The starting design is a 66-residue helical minibinder directed at a putative bacterial 3-methyladenine DNA glycosylase. All structures and binding effects described here are computed, and none has been measured.

Target sequence: MTLEPLPRDFYAPTADVVAPQLLGHFLLRRIGNEWLGGEIVETEAYLVNDPACHAYVRETPRNAMMWGENGFAYVFRIYGSYFCVNAVTRPRGFAEAVLIRAIEPRLNPQKMKQLREVKKEIELSNGPSKLCLALGISGAQNGLDLVSPDSDLIIARNQERLHFLQNRGEIIRTSRIGLSRAADWPLRWYLGGSKSVSKRGIAHLGPWEMPVSPL

Starting design: EDIDFEGFDPSDLKLFEQFSDEELEDEDSPAFKEAFEAFKNYFGVNGEEAKEYFKKFLEYLRKKLK

Predicted structure:
Amino acid sequence: MTLEPLPRDFYAPTADVVAPQLLGHFLLRRIGNEWLGGEIVETEAYLVNDPACHAYVRETPRNAMMWGENGFAYVFRIYGSYFCVNAVTRPRGFAEAVLIRAIEPRLNPQKMKQLREVKKEIELSNGPSKLCLALGISGAQNGLDLVSPDSDLIIARNQERLHFLQNRGEIIRTSRIGLSRAADWPLRWYLGGSKSVSKRGIAHLGPWEMPVSPL
Amino acid sequence: EDIDFEGFDPSDLKLFEQFSDEELEDEDSPAFKEAFEAFKNYFGVNGEEAKEYFKKFLEYLRKKLK
């Protein structure tokens, strides 16, 4: 299999455009000579004027990658030993990113099981911190270039993406998980027919525009 | 009714990390109120029992995530 990273301009649009476009492509991590990963089945967008975004208030050392060039990985630590991986979108100076919430384990699931002990293969990567554990993603991967063929963390084109999507039902757009601010914004996408989706949401939401302050 | 916390992905309630244990022990604090709303939304818990479930969840997190 030839691995082709998605190009830098794939990540140039806003996070709410990129997030559904990532579905069906491969999130891949190289450890030694082995690639691990699988098809992305659930994503969330975090936008520049979004109260739920890490960078909403200001740039900090924790969120600095969000402000950087599109196509770079933003990995942050949560609860001491868990991580989330994001793809940075939009040009430098616009803090937007797509959180990758779940993948179907496809490449080297036996290695994933070594990194994350679970009884069922479906539970390897059906959540944002779970998939980081399964792929050995930690703070060491923060700032890796998802577009570079030399990177140990990439999102690779799935040549069979359309077929994969056809076999995974509808793309569901719904609210994001675990938020108190902007909790009803419909900025989460998942493949309705995938068993690896972390949490199913309210039914498919209709058109949406970013709220504007009346003040 | 019993809530199964084991299906929980720690990153799903990431806003809790910004709050100290002291803030989350004070039921009148803005931190407690914000975290409690996120908890209720995530687990689908409502009613008068929700606060006791939330306090149990916070104890679970401290044990699981230390």

The binder's first helix lies between target residues Ile78 and Tyr79 and a target loop spanning Ile177 to Ser180. Binder Asp9 hydrogen-bonds to the target backbone at Ser129 and Lys130, while binder Asp12 forms a salt bridge with target Arg101. The third helix also meets the Ile177 loop, and the fourth rests against target Tyr79 and Tyr82. Each candidate mutates the best binder so far, the parent sequence, and is compared with it.

## Candidate 1: L65E

Leu65, in the fourth helix, lies against target Tyr79 and Tyr82. Its replacement is computed to be neutral and is not kept. Glu65 retains only the Tyr79 contact, but binder Leu61 now meets that tyrosine too, which may compensate.

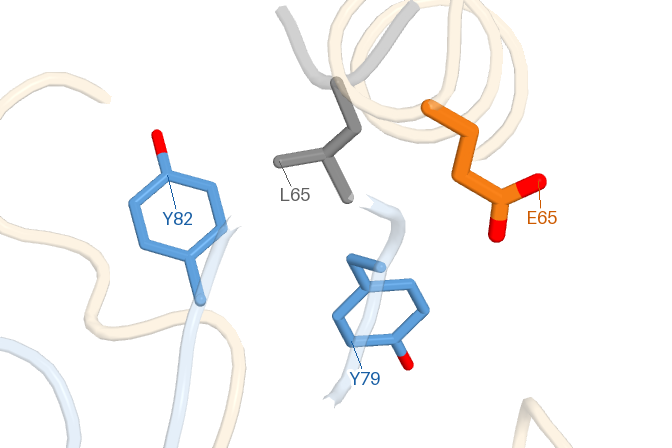
L65E is shown with the old side chain in gray, the new one in orange, and target Tyr79 and Tyr82 in blue. These views use one predicted model apiece and draw its polar contacts as dashes; only those that persist from model to model count as bonds in the text.

## Candidate 2: D12V+L13T

In the first helix, Asp12 pairs with target Arg101 and touches Ile177, while Leu13 touches target Gly178 and hydrogen-bonds through its backbone to Tyr79. The pair is computed to be unfavorable. No reliable pose emerges, plausibly because valine cannot form the salt bridge, although neither mutation is tested alone.

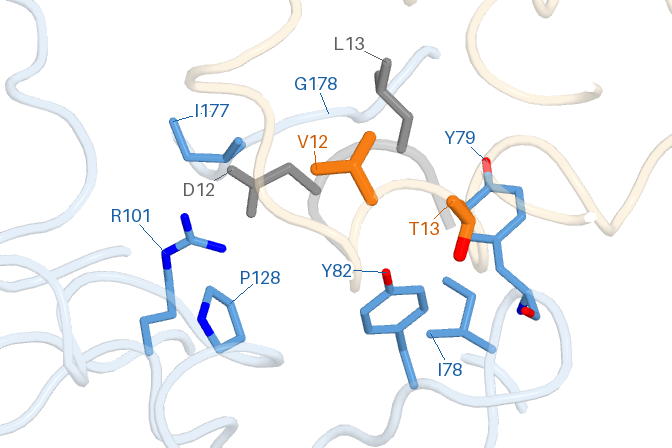
D12V+L13T is laid onto the parent's pose near target Tyr79, Arg101, Ile177 and Gly178.

## Candidate 3: K14Y

Lys14, in the first helix, hydrogen-bonds to target Tyr46 and contacts Phe76 and Ile78. Tyrosine is computed to make little difference, so the parent sequence stands. It keeps the Ile78 contact, meets target His54 and bonds to the Ala52 backbone, apparently an even exchange.

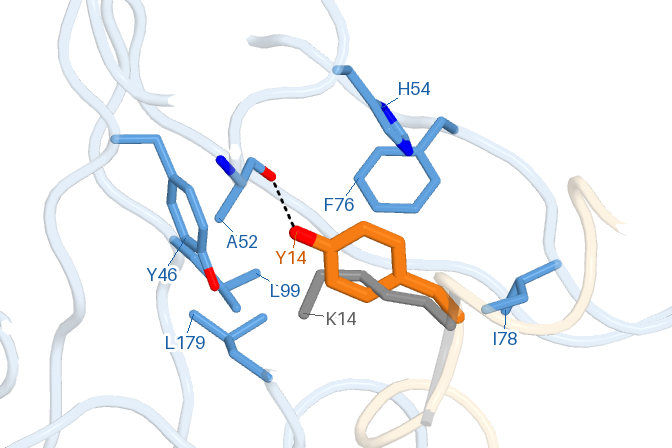
K14Y appears among target Tyr46, Ala52, His54, Phe76 and Ile78.

## Candidate 4: A38M

From the third helix, Ala38 only grazes target Gly178 and Leu179. The computed effect is neutral, and alanine stays. Methionine reaches target Gly178 and Ser180, but the cost of ordering its flexible chain may cancel the added packing.

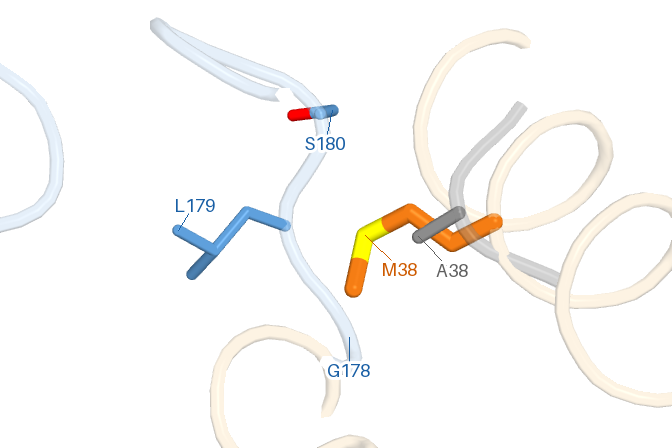
A38M faces target Gly178, Leu179 and Ser180.

## Candidate 5: L13F+K14A

Leu13 contacts target Gly178 and bonds through its backbone to Tyr79, and Lys14 engages target Tyr46, Phe76 and Ile78. Together the mutations are computed to be favorable, giving a new parent sequence.

Phe13 keeps just the backbone bond, and Ala14 touches only Ile78. Binder Glu17 gains packing against target Tyr79, while binder Leu15 loses its contact with target Leu179. These sparser contacts do not readily explain the gain, though removing a partly buried lysine charge might contribute.

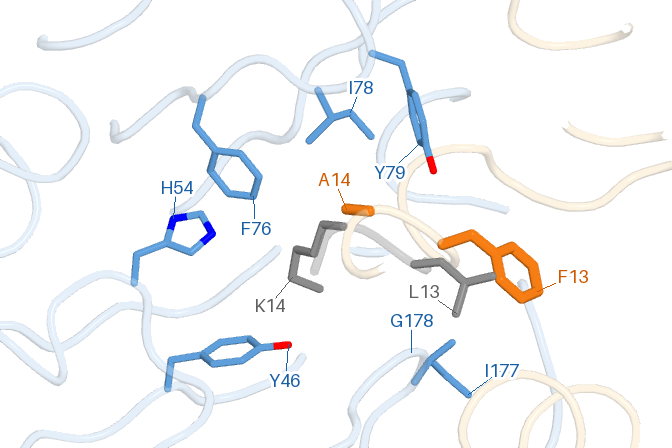
L13F+K14A is shown with target Tyr46, Phe76, Ile78, Tyr79 and Gly178.

## Candidate 6: P10R+L15H

Pro10 begins the first helix against target Tyr82, and Leu15 now just brushes target Gly178 and Ser180. This candidate is computed to be strongly unfavorable. It cannot be placed with confidence. Losing the rigid proline or adding polar bulk at either site could be responsible.

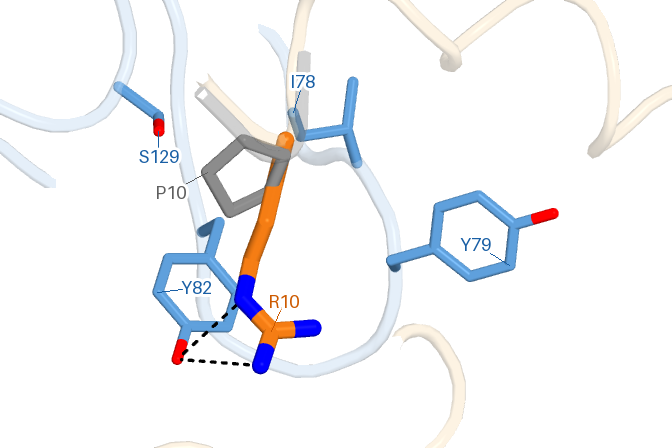
P10R is shown near target Ile78, Tyr79, Tyr82 and Ser129.

## Candidate 7: E37K

Glu37, in the third helix, has no persistent contact with the target. Reversing its charge is computed to be neutral, and the mutation is dropped. Lys37 hydrogen-bonds to the backbone of target Ser180, perhaps gaining little over its bonds to water.

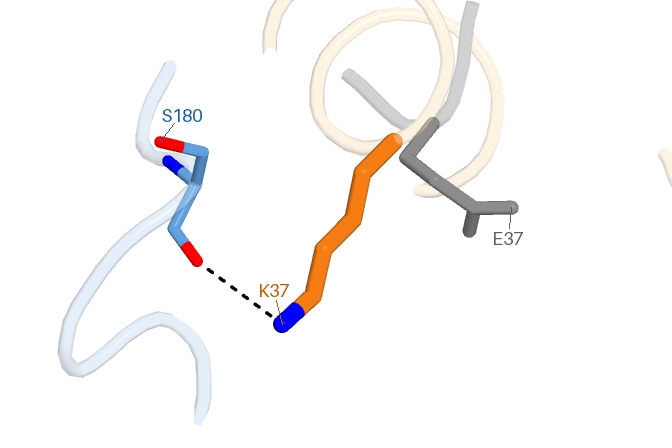
E37K appears beside target Ser180.

## Candidate 8: P10L+F16M

Pro10 rests on target Tyr82, while Phe16, further along the helix, skims target Tyr79. Predicted binding is essentially unchanged, and the parent sequence remains. Leu10 contacts both tyrosines, and Met16 stays marginal. Proline therefore seems dispensable, at least when another nonpolar residue replaces it.

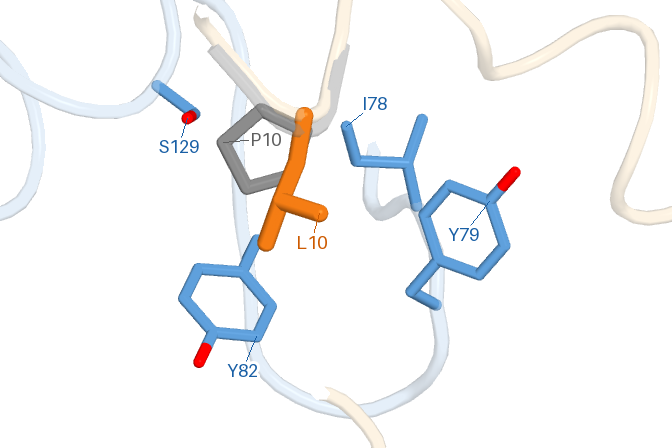
P10L is drawn with target Ile78, Tyr79, Tyr82 and Ser129.

## Candidate 9: F13R+N41Y

The Phe13 backbone bonds to target Tyr79, whereas Asn41, in the third helix, has no lasting target partner. The combination is computed to be highly unfavorable. No dependable pose is found. A charge at position 13 may disturb the seating of the first helix, but the bulky Tyr41 cannot be excluded as a cause.

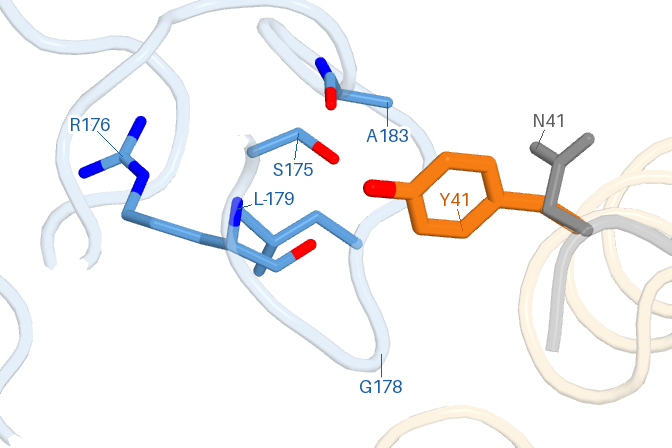
N41Y is laid onto the parent's pose near target Ser175, Arg176, Leu179 and Ala183.

## Candidate 10: S11T+E34D

Ser11, in the first helix, touches target Pro128, and Glu34, in the third, contacts and hydrogen-bonds to target Ser180. These conservative mutations are computed to be unfavorable. Thr11 instead meets target Ile78, Cys84 and Ser129, while Asp34 touches Ser180 without the bond. Aspartate may be too short, or threonine's extra methyl group may crowd its site.

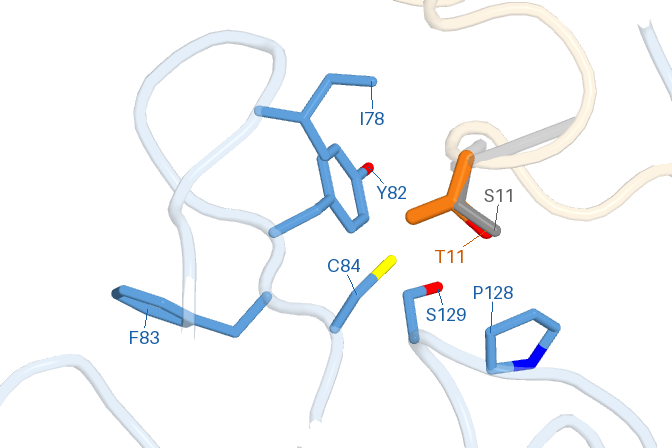
S11T is shown among target Ile78, Cys84, Pro128 and Ser129.

## Candidate 11: D12N+L65Y

Asp12 pairs with target Arg101 beside Ile177, and Leu65 leans on target Tyr79 and Tyr82. The computed result is strongly unfavorable, with no trustworthy pose. Asparagine preserves the size of aspartate but not its charge, so, as with D12V, a lost salt bridge is a likely cause. Tyr65 may also contribute.

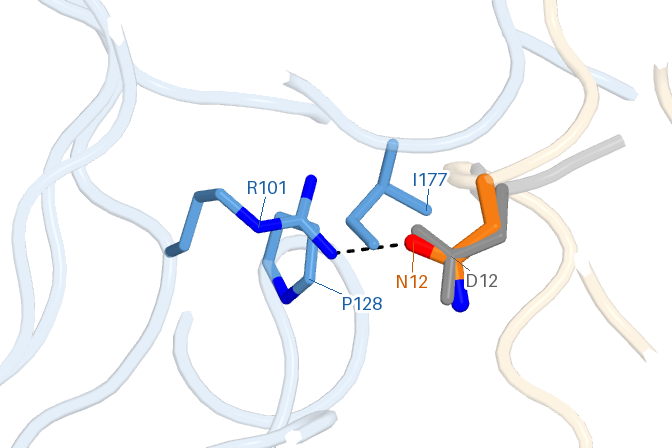
D12N appears with target Arg101, Pro128 and Ile177.

## Candidate 12: A14I+L15Y

Ala14 touches target Ile78, and Leu15 lies at the fringe of target Gly178 and Ser180. Enlarging both is computed to be unfavorable. Yet Ile14 adds target Phe76, Tyr15 reaches target Leu179, binder Pro10 meets target Tyr79, and binder Glu17 forms a salt bridge with target Arg62. The contacts leave this outcome unexplained.

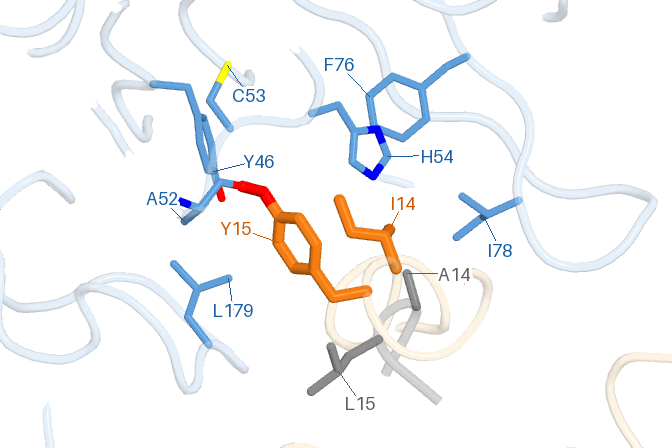
A14I+L15Y is drawn near target Phe76, Ile78 and Leu179.

## Candidate 13: N41K+L65V

Asn41 lacks a stable target contact, while Leu65 sits against target Tyr79 and Tyr82. This pair is computed to be favorable and enters the parent sequence. Lys41 hydrogen-bonds to the backbone of target Ala183 and Val65 keeps both tyrosine contacts, although binder Ser11 leaves target Pro128. Lysine's longer reach is a plausible explanation, but its effect is not separated from that of valine.

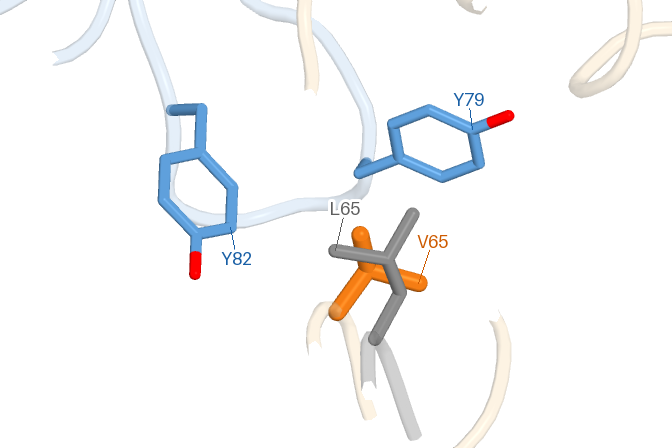
L65V faces target Tyr79 and Tyr82.

## Candidate 14: E17I

Glu17, in the first helix, lies against target Tyr79 and hydrogen-bonds to its backbone. Isoleucine is computed to be highly unfavorable.

The binder shifts, bringing Ile17 against target His54, Phe76 and Ile78, with its backbone bonded to Arg62. Binder Ala14 moves from target Ile78 to Gly178 and Leu179, binder Ser11 replaces Asp9 against target Pro128, and binder Phe13 loses its bond to Tyr79. The glutamate's hydrogen bond, which isoleucine cannot reproduce, probably holds the helix in position.

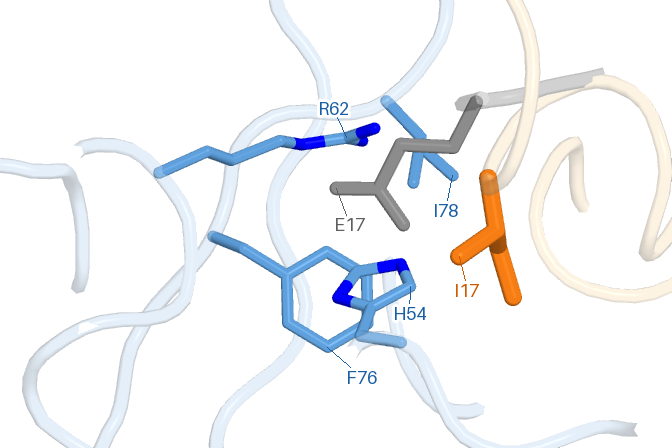
E17I is shown near target His54, Arg62, Phe76 and Ile78, with the old binder laid onto the new pose.

## Candidate 15: F13D+E17K

Phe13 and Glu17 both hydrogen-bond with target Tyr79, the former through its own backbone. Changing them together is computed to be strongly unfavorable. The pose is uncertain. Lysine's side chain cannot accept a hydrogen bond as glutamate does, and a charge at position 13 may again be poorly tolerated.

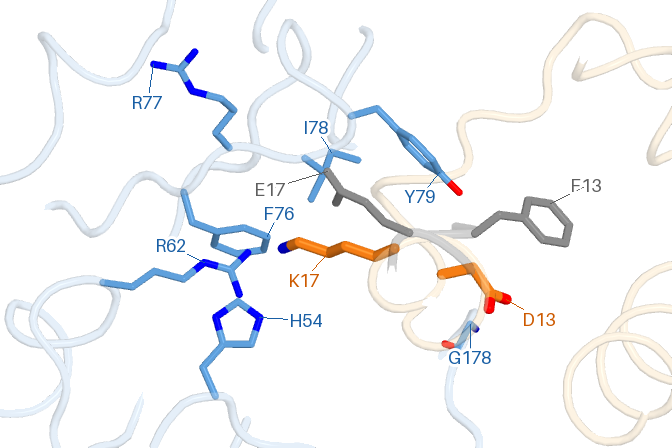
F13D+E17K is laid onto the parent's pose beside target Arg62, Ile78, Tyr79 and Gly178.

## Candidate 16: A38I

In the current parent sequence, Ala38 makes no sustained target contact. The mutation is computed to be favorable and is carried forward. Ile38 settles against target Gly178 and Leu179. Binder Asp9 and Leu15 gain packing with target Lys130 and Leu179, respectively, and binder Lys41 adds a hydrogen bond to target Ser175. Compact, branched isoleucine may fit this loop better than methionine, which is tested in an earlier parent sequence.

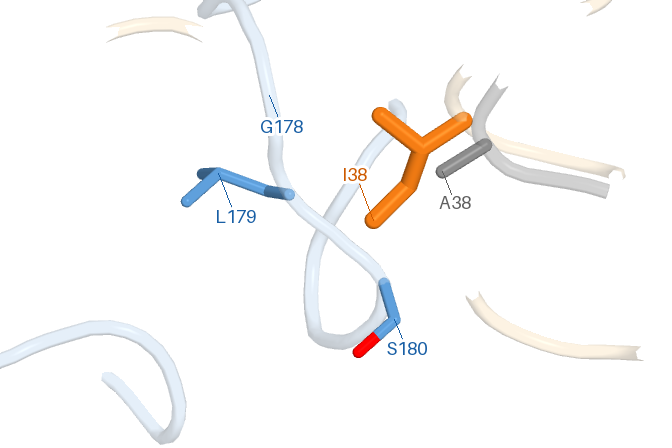
A38I appears beside target Gly178, Leu179 and Ser180.

## Candidate 17: G7Q+I38F

Gly7, in the loop before the first helix, bonds through its backbone to target Lys130, and Ile38 contacts target Gly178 and Leu179. The pair is computed to be highly unfavorable.

Gln7 preserves the backbone bond, but Phe38 and binder Leu15 both lose Leu179. Binder Phe13 loses its bond to target Tyr79, which binder Leu61 now touches. The larger ring may prop the interface open, although losing glycine's flexibility could also matter.

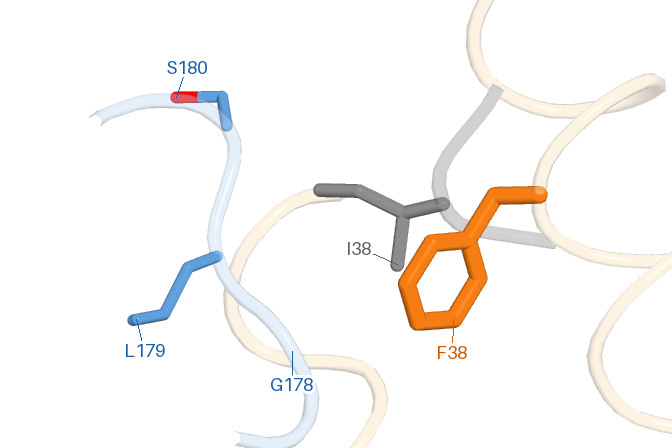
I38F is drawn with target Gly178, Leu179 and Ser180.

## The final design and the target's preferences

Candidate 16 is the best overall. It carries L13F+K14A+A38I+N41K+L65V, and its binding is computed to be far more favorable than that of the starting design, with a confidently predicted interface.

Final design: EDIDFEGFDPSDFALFEQFSDEELEDEDSPAFKEAFEIFKKYFGVNGEEAKEYFKKFLEYLRKKVK

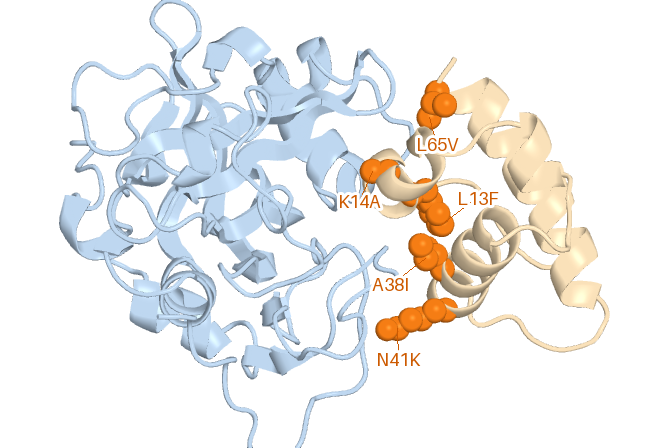
The final complex shows the target in pale blue, the binder in pale orange, and side chains that differ from the start as orange spheres.

The predictions favor acidic anchors in and just before the binder's first helix: Asp12 paired with target Arg101, Glu17 bonded to the target Tyr79 backbone, and Asp9, which is never varied, at target Ser129 and Lys130. Between them, they favor aromatic Phe13 together with small Ala14 against target Ile78. Nonpolar residues at binder positions 10 and 65 suit the target's Tyr79 and Tyr82 surface, though position 65 also tolerates glutamate.

Along the third helix, the preferred arrangement has a branched hydrophobic residue at position 38 against target Gly178 and Leu179. Long polar side chains flank it, with Glu34 reaching target Ser180 and Lys41 reaching target Ser175 and Ala183, while the unchanged Tyr42 lies on target Ile177 and Lys199.

The predictions argue against replacing Glu17 and, less directly because the mutations come in pairs, against neutralizing Asp12, making position 13 polar or charged, shortening Glu34, enlarging positions 14 and 15 together, or placing phenylalanine at position 38. Added contacts alone do not ensure better predicted binding.